Tuning a minibinder against a bacterial epimerase/dehydratase domain

The target is a bacterial NAD-dependent epimerase/dehydratase domain-containing protein. The site is made mostly of loops, which carry a mixture of aromatic, polar and charged side chains.

The target sequence is: MAKTVLVTGAGGYIGRHVVRALLARGLDVSVVDLRLDEVDPRARRVDVDLFNAGEDIYDQLGRPDAVIHLAWRDGFVHNSPAHIDDLPKHYHLIENLLKGGLKQIAVMGSMHEVGYWEGAIDADTPCKPASLYGISKNSLRQITSLLASQYGAQMQWIRAYYIVGDDAHGSSIFSKLLAAANEGKTTFPFTTGKNLYDFISITELARQISAVVAQNQIDGIINVCTGKPMSLAERVEAYIHENNLGLTLQYGAFPDRPYDSPGVWGDATKIAQILALSGESLEA

The starting minibinder, 87 residues long, is the first lead: GGYFYSYYDDREYDELKEAADEFFREHIDELREYLRDFFEELNPKDETSRRLAKLAGSMSEDEAIDYFWFYLDFDDFLDFAREVRRR

Computed backbone of the complex, before any changes:
């Protein structure tokens, strides 16, 4: 009788942590992805070609109570044409799920929908995306909102910020720090690192996403974030210390980027309200 | 950015990065030139940007590749590769 949640893209970086967080809440979890070997074995595998399954996809997925749609190609190449080429596939998938009877859909968005911004981002912040990734995410949000309204379902549009943890792979600064340390380096060229960002651990991100989907009272655009801006320098120094990397930052070896925002972070009001529904709070 | 769709398919990500680095090594003079131009244009009044532009020509292969990935991403790699192939 547990709430059933299906996760697309479950084999990816965010997905495998989200699956574990959902299972920790006692939810019944099913997963779909191209590779599932790193996904918690307690999650039920569903063998479906997600974007070619046709109009009965909701039935093929076992008619879950909620779907978390994380599947997205080329997220590390923001101007890949795949973002445009795949947009109709996302549209058809979401429409067929909702037409089939799905009542709750959570979709992974991005702060990149907003484009350049200074300060806190919330649900009312204007969107001026500067990449095909941002444009496509922004477009899918509007598409999903329209479809959810038409079929009487709830949409939860999740925006993530700068994620830290499980960094052995990937293009983040944290992945680069690990690689440098593993190569035996003792110094790391750096900017002043003064720009402020919202840094969230992958485990806290997953906890917040699982909390969003575990309830249906609060929906719409939802930041998953700390709401606590921190300079890049502060966060990187903490990371070096936490992981005993033995690296010394060479501040000022690189110029600061003049086009970067002096600070951008998520407004955490809505996610804090969601966590409170289950007696939880933002991570200290 | 966030990675969501089987994005840590170890083969796909690692192969793309490895292939990019091999391309850089095959075109190292072009990479050094790209970095020089990048730093010259990044902030013309900034002393550090001008210093790095002057040093770009003497960076080791590993240094140039590391500096690229610190500032730039796969979108910039594709731009670089397109520019090299047009020559």
């Amino acid at each position: 009788m547990a709430k059933t949640v299906l996760v697309t893209g479950a084999g990816g970086y965010i997905g495998r942590h989200v699956v574990r967080a959902l299972l920790a809440r006692g939810l019944d979890v099913s997963v779909v992805d191209l590779r599932l070997d790193e996904v918690d074995p307690r999650a039920r595998r569903v063998d479906v070609d997600l974007f070619n399954a046709g109009e009965d996809i909701y039935d093929q997925l076992g008619r879950p109570d909620a779907v978390i749609h994380l599947a997205w190609r080329d997220g590390f190449v923001h101007n890949s044409p795949a973002h445009i080429d795949d947009l109709p596939k996302h549209y058809h998938l979401i429409e067929n799920l909702l037409k089939g009877g799905l009542k709750q859909i959570a979709v992974m968005g991005s702060m990149h929908e907003v484009g350049y911004w200074e300060g806190a981002i919330d649900a009312d912040t204007p969107c001026k995306p500067a990449s095909l990734y941002g444009i496509s995410k922004n477009s899918l949000r509007q598409i999903t909102s329209l479809l959810a309204s038409q079929y009487g379902a709830q949409m939860q549009w999740i925006r993530a910020y700068y994620i830290v943890g499980d960094d052995a792979h990937g293009s983040s600064i944290f992945s680069k720090l690990l690689a440098a340390a593993n190569e035996g380096k003792t110094t790391f060229p750096f900017t002043t690192g003064k720009n402020l960002y919202d840094f969230i651990s992958i485990t806290e991100l997953a906890r917040q996403i699982s909390a969003v989907v575990a309830q249906n009272q609060i929906d719409g655009i939802i930041n998953v974030c700390t709401g606590k801006p921190m300079s890049l320098a502060e966060r990187v120094e903490a990371y070096i210390h936490e992981n005993n990397l033995g690296l010394t930052l060479q501040y000022g070896a690189f110029p600061d980027r003049p086009y970067d925002s002096p600070g951008v972070w998520g407004d955490a009001t809505k996610i804090a309200q969601i966590l409170a529904l289950s007696g939880e709070s933002l991570e200290a | 950015g966030g990675y969501f769709y089987s994005y840590y398919d170890d083969r796909e990500y690692d192969e793309l990065k490895e292939a990019a680095d091999e391309f850089f090594r095959e075109h190292i003079d072009e990479l050094r030139e790209y970095l020089r131009d990048f730093f010259e244009e990044l902030n013309p009044k900034d002393e550090t940007s001008r210093r790095l532009a002057k040093l770009a020509g003497s960076m080791s292969e590993d240094e140039a590749i590391d500096y690229f990935w610190f500032y730039l991403d796969f979108d910039d790699f594709l731009d670089f590769a397109r520019e090299v192939r047009r020559r």

All structures and binding outcomes here are computed, and would need confirming by experiment.

Would F74Q/D75W help or hurt the interaction? Binder F74 rests on target F76 and V77, while binder D75 lies along target V77, H78 and N79, hydrogen-bonding to the backbone of the last two. It is predicted to hurt badly. Q74 keeps the same neighbours, but W75 moves to target N79, S80 and P81, the hydrogen bonds vanish and the pose shifts. Tryptophan probably cannot replace a small acceptor at this loop, though F74Q may share the blame.

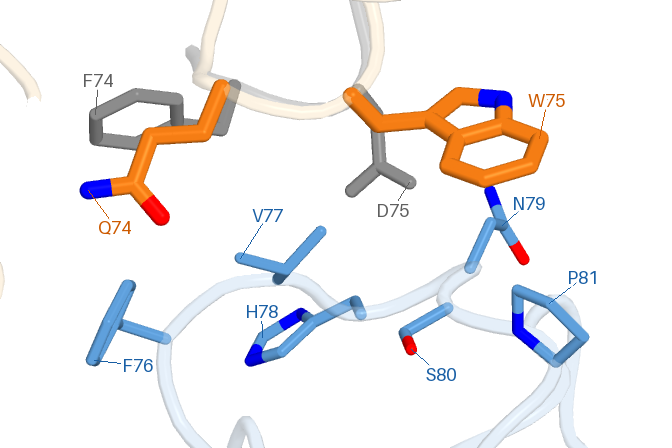
F74Q/D75W is shown near target F76, V77, H78 and N79, with old side chains gray, new ones orange and target residues blue. In every panel, a dashed line is a polar contact in that particular model; the text follows the consensus of the predictions, so the two can differ.

Binder F39 touches target P255. Will F39M/D75L, which changes it along with the loop-binding aspartate, let the binder engage more strongly? No, far less strongly, by prediction. M39 has no lasting target contact, and L75 touches target V77 and N79 without hydrogen bonds. Leucine is close to aspartate in size, which suggests that filling the space is not enough, although the two mutations cannot be separated.

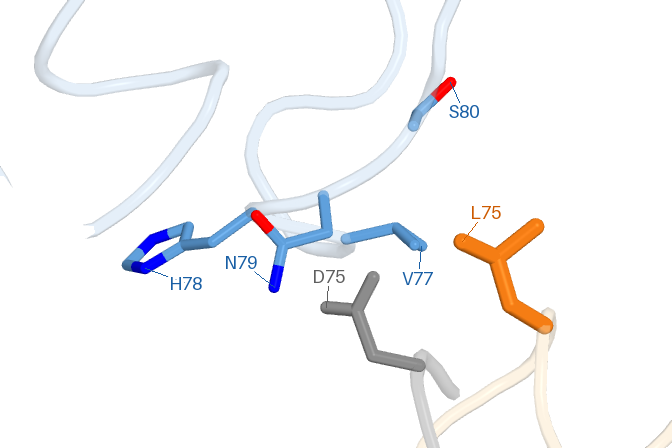
D75L is shown beside target V77, H78, N79 and S80.

Would one expect D9L/R11S to bind less well than the current lead, where binder D9 forms a salt bridge with target R35 and binder R11 only grazes it? Yes, weaker binding is expected. The binder moves, leaving L9 brushing target G12 and S11 brushing target R35. The lost charge pair is the likeliest cause.

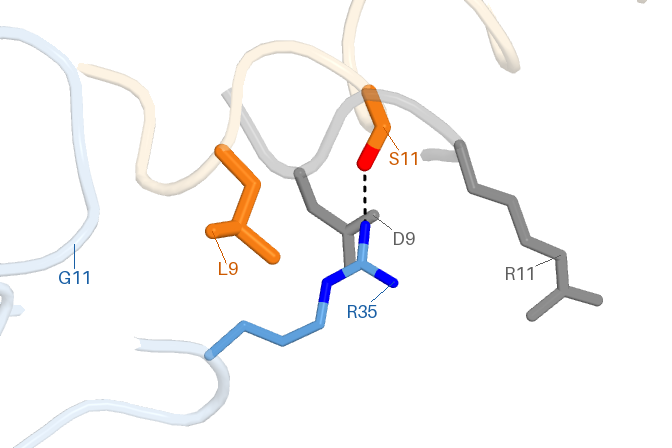
D9L/R11S is shown with target G11 and R35.

Binder F38 has no steady hold on the target, whereas binder D75 bonds to the backbone of target H78 and N79. Is F38Y/D75N worth synthesizing for tighter binding? Probably not, as modelled binding looks unchanged. In a shifted pose, N75 keeps both backbone bonds and Y38 adds a hydrogen bond to target Y259. The amide oxygen seems able to stand in as an acceptor, though a gain at one position could mask a loss at the other.

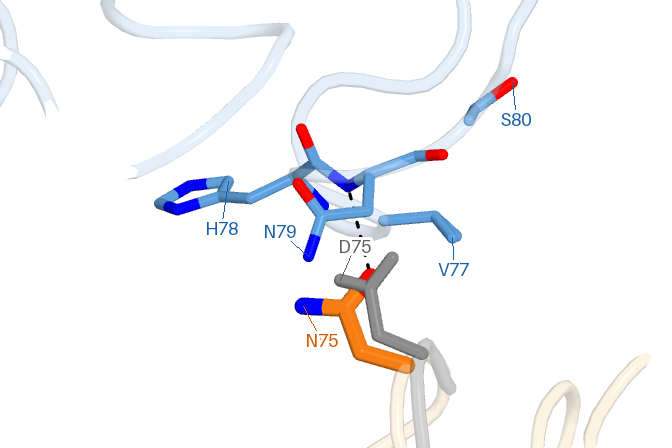
D75N is shown against the target loop from V77 to S80.

Binder Y71 lies against target F254, P255 and R257, and hydrogen-bonds with the last two. Does Y71Q hurt or help? Neither, in the prediction. Of those partners Q71 retains only F254, while binder N43 gains contact with target P258. The contacts do not explain why losing so much costs so little.

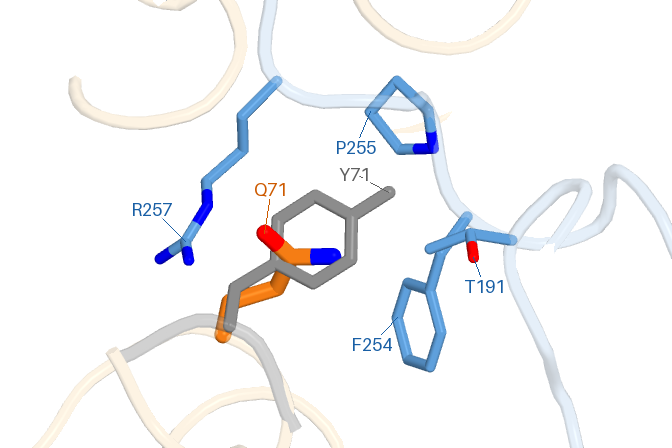
Y71Q is shown among target T191, F254, P255 and R257.

Would D10S/D66N help or hurt? Binder D10 touches target H169, and binder D66 pairs with target K185 while sitting near the like charge of target E183. It is computed to hurt. S10 still meets H169, but N66 scarcely reaches K185, and binder T48 and L52 leave target F254 as the pose changes. Losing the salt bridge may outweigh any relief from repulsion.

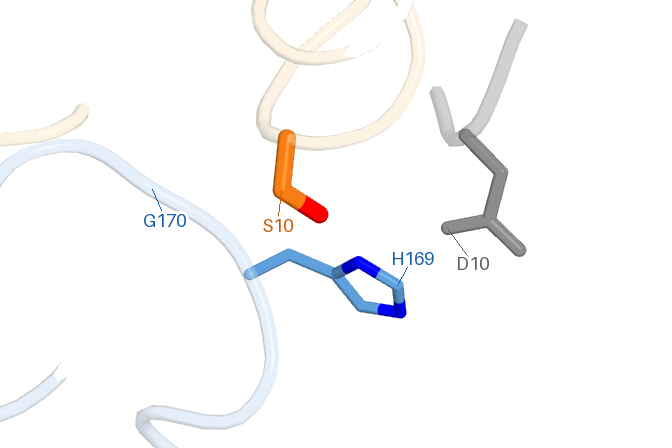
D10S is shown near target H169 and G170, with the old binder laid onto the new pose.

Binder L42 nestles against target P255 and P258, and binder D75 holds the target loop around H78. Will shortening both, with L42V/D75A, strengthen engagement? No, predicted binding is much weaker. V42 loses steady contact, A75 only skims target V77, and in the altered pose binder F70 leaves target I173 and F190. Valine is probably too short here, and alanine's side chain cannot hydrogen-bond.

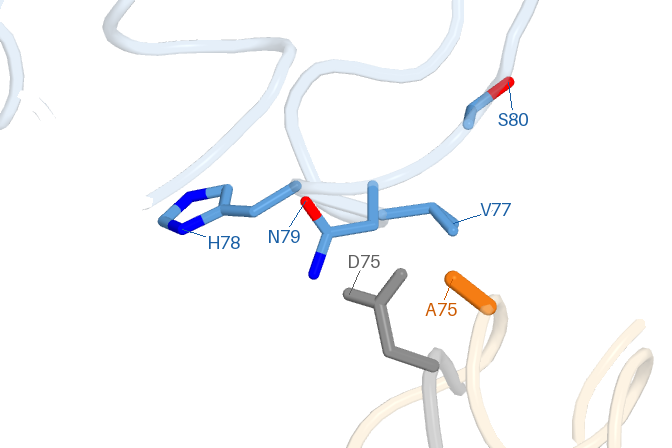
D75A is shown with target V77, H78, N79 and S80.

Binder D14 contacts target H169, and binder L52 leans on target F254. Would one anticipate poorer binding from D14E/L52Y? Yes, that is the prediction. E14 gains a hydrogen bond to H169 and Y52 one to the backbone of target A253. However, binder positions 48 and 52 lose target F254, and binder F70 loses target F188 and F190. The new polar bonds apparently do not repay the lost nonpolar packing.

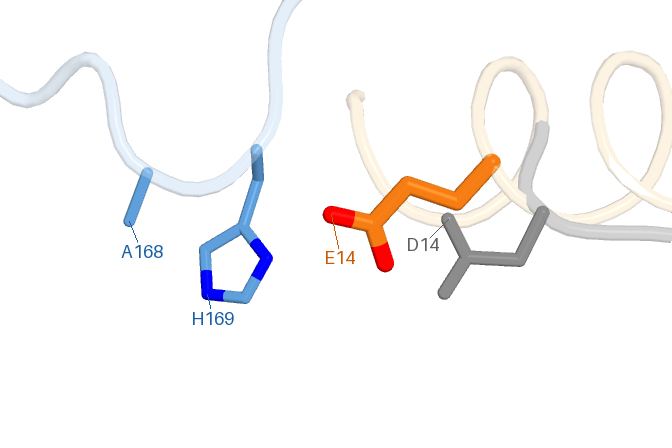
D14E is shown beside target A168 and H169.

Is L52I, which swaps the binder leucine on target F254 for its isomer, worth making for tighter binding? Yes, likely so, as predicted binding improves, and this candidate replaces the starting design as the current lead. I52 stays on F254, the pose adjusts, and binder R11 settles against target R35. Branching closer to the backbone may fit this aromatic surface better while keeping the contact nonpolar.

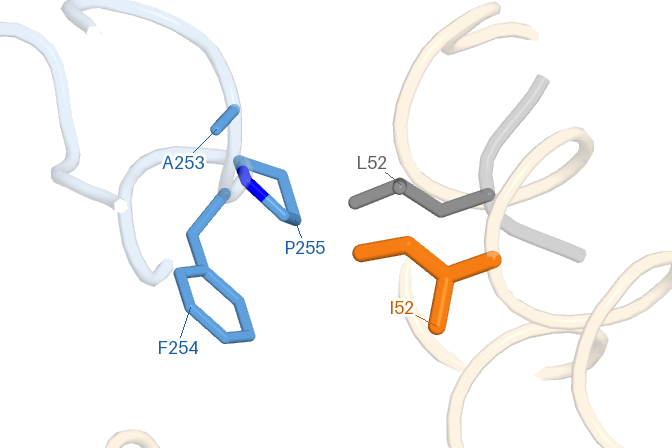
L52I is shown with target A253, F254 and P255.

In the new lead, binder L42 still meets target P255 and P258, and binder D75 still bonds to target H78 and N79. Does adding L42Y/D75N hurt or help? It hurts, by computation. Y42 trades P255 for target R257, while N75 keeps the backbone bonds but fits the loop less closely. Since D75N was tolerated alongside F38Y, suspicion falls on the bulky Y42, though neither mutation is tested alone.

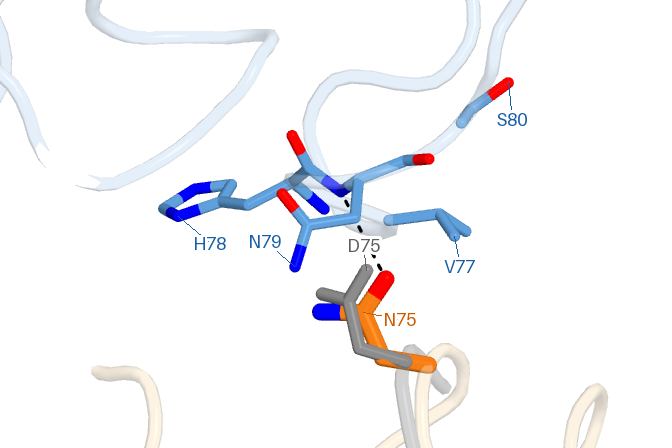
D75N is shown next to target V77, H78, N79 and S80.

In the current lead's pose, binder Y8 reaches target I14, M108 and Y133, hydrogen-bonds to target G109 and Y133, and pairs backbone to backbone with target Y13. Would Y8E help or hurt? Neither, really, in the model, so tyrosine stays. E8 keeps the bonds to Y13 and Y133 and forms a salt bridge with target K137, which plausibly offsets the lost ring contacts.

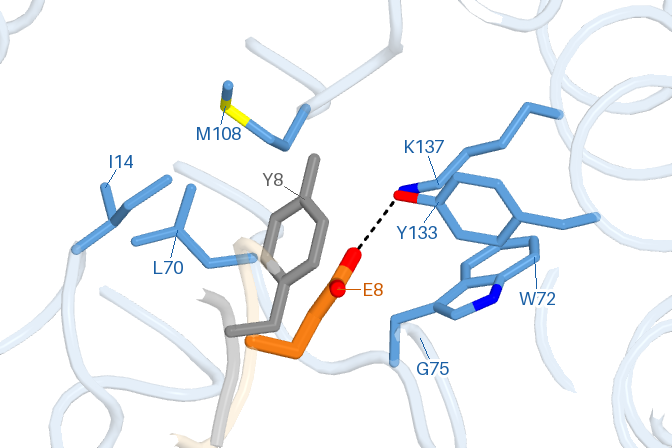
Y8E is shown among target I14, M108, Y133 and K137.

Binder R11 lies against the like-charged target R35 but forms a salt bridge with target D37, and binder Y67 touches target F254. Will R11A/Y67F let the binder engage more strongly? No, it is predicted to engage less strongly. F67 keeps F254, whereas A11 loses D37 and hardly reaches R35. The arginine's salt bridge may be worth more than its repulsion costs, but Y67F could also contribute.

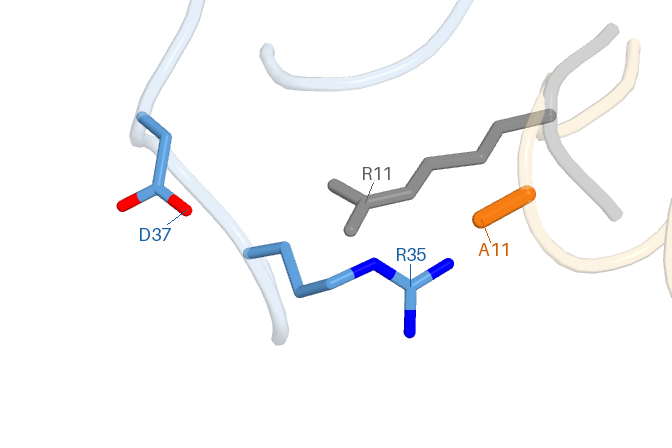
R11A is shown with target R35 and D37.

Would one expect Y67F/L72M to bind less well than the current lead, in which binder Y67 rests on target F254 and binder L72 just brushes target R257? Yes, weaker binding is expected. F67 holds its contact and M72 grazes target K176, while binder F39 loses target F254 and binder D75 loosens against target N79. Both candidates carrying Y67F fall behind, so the hydroxyl may matter, although no contact shows why.

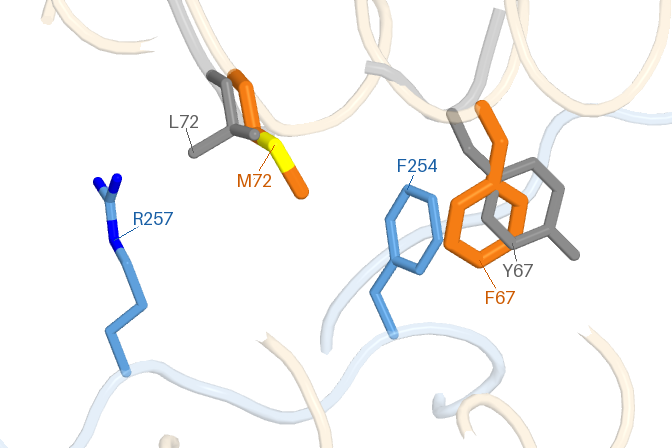
Y67F/L72M is shown near target F254 and R257.

Binder F4 sits against target Y197 and L232, while binder T48 touches target F254 and P255 and hydrogen-bonds to the backbone of target G252. Is F4L/T48A worth synthesizing? Yes, probably, since computed binding improves, and it becomes the current lead. L4 only skims target I14, and A48 keeps F254 and P255 without the hydrogen bond. The binder repositions, bringing its Y7 onto target A71 and W72. Smaller side chains may allow better seating, but neither mutation can be credited alone.

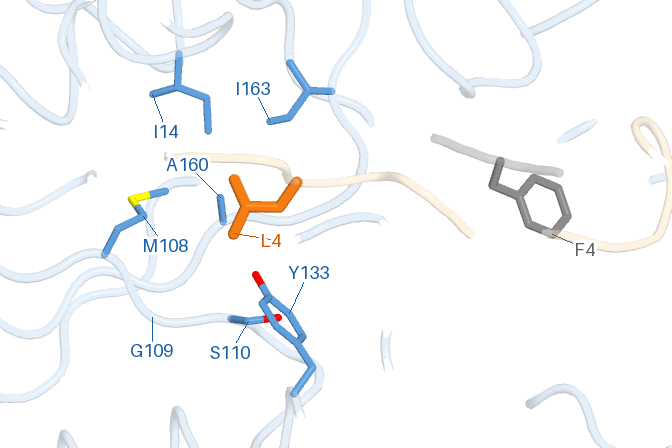
F4L is shown with target I14, M108, Y133 and I163, with the old binder laid onto the new pose.

The best design overall is F4L/T48A/L52I, which has a confidently modelled interface and is predicted to bind better than the start.

Its sequence is: GGYLYSYYDDREYDELKEAADEFFREHIDELREYLRDFFEELNPKDEASRRIAKLAGSMSEDEAIDYFWFYLDFDDFLDFAREVRRR

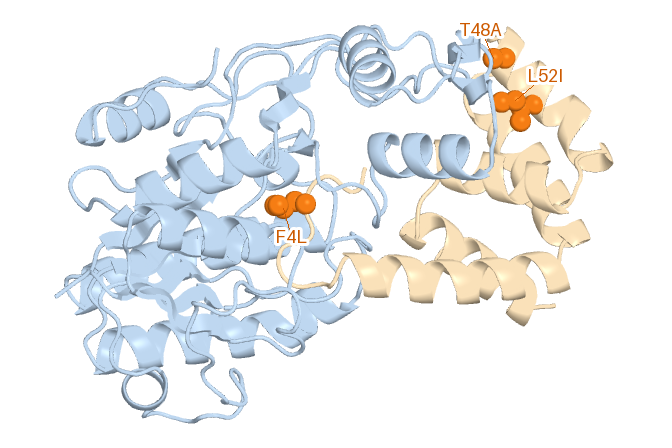
The whole final complex is shown with the target pale blue, the binder pale orange and the side chains of F4L/T48A/L52I as orange spheres.

What does this target want from a binder? The predictions favor nonpolar side chains around target F254, P255 and P258, supplied by binder F39, L42, A48 and I52. Isoleucine at 52 is the only gain traced to a single mutation. Binder F70 covers the nearby patch at target F188 and F190, and binder Y13, L16 and F74 surround target F76, though none of these is tested alone.

On the polar side, the predictions favor a small hydrogen-bond acceptor at binder position 75, preferably aspartate, facing the backbone of target H78 and N79. They also favor keeping the charges of binder D9, R11 and D66 opposite target R35, D37 and K185, respectively. Binder Y8E and Y71Q appear tolerated without benefit. Judging from paired mutations, the changes to avoid are nonpolar residues at binder position 75 above all, then tyrosine at 42 or 52, valine at 42, and possibly phenylalanine at 67.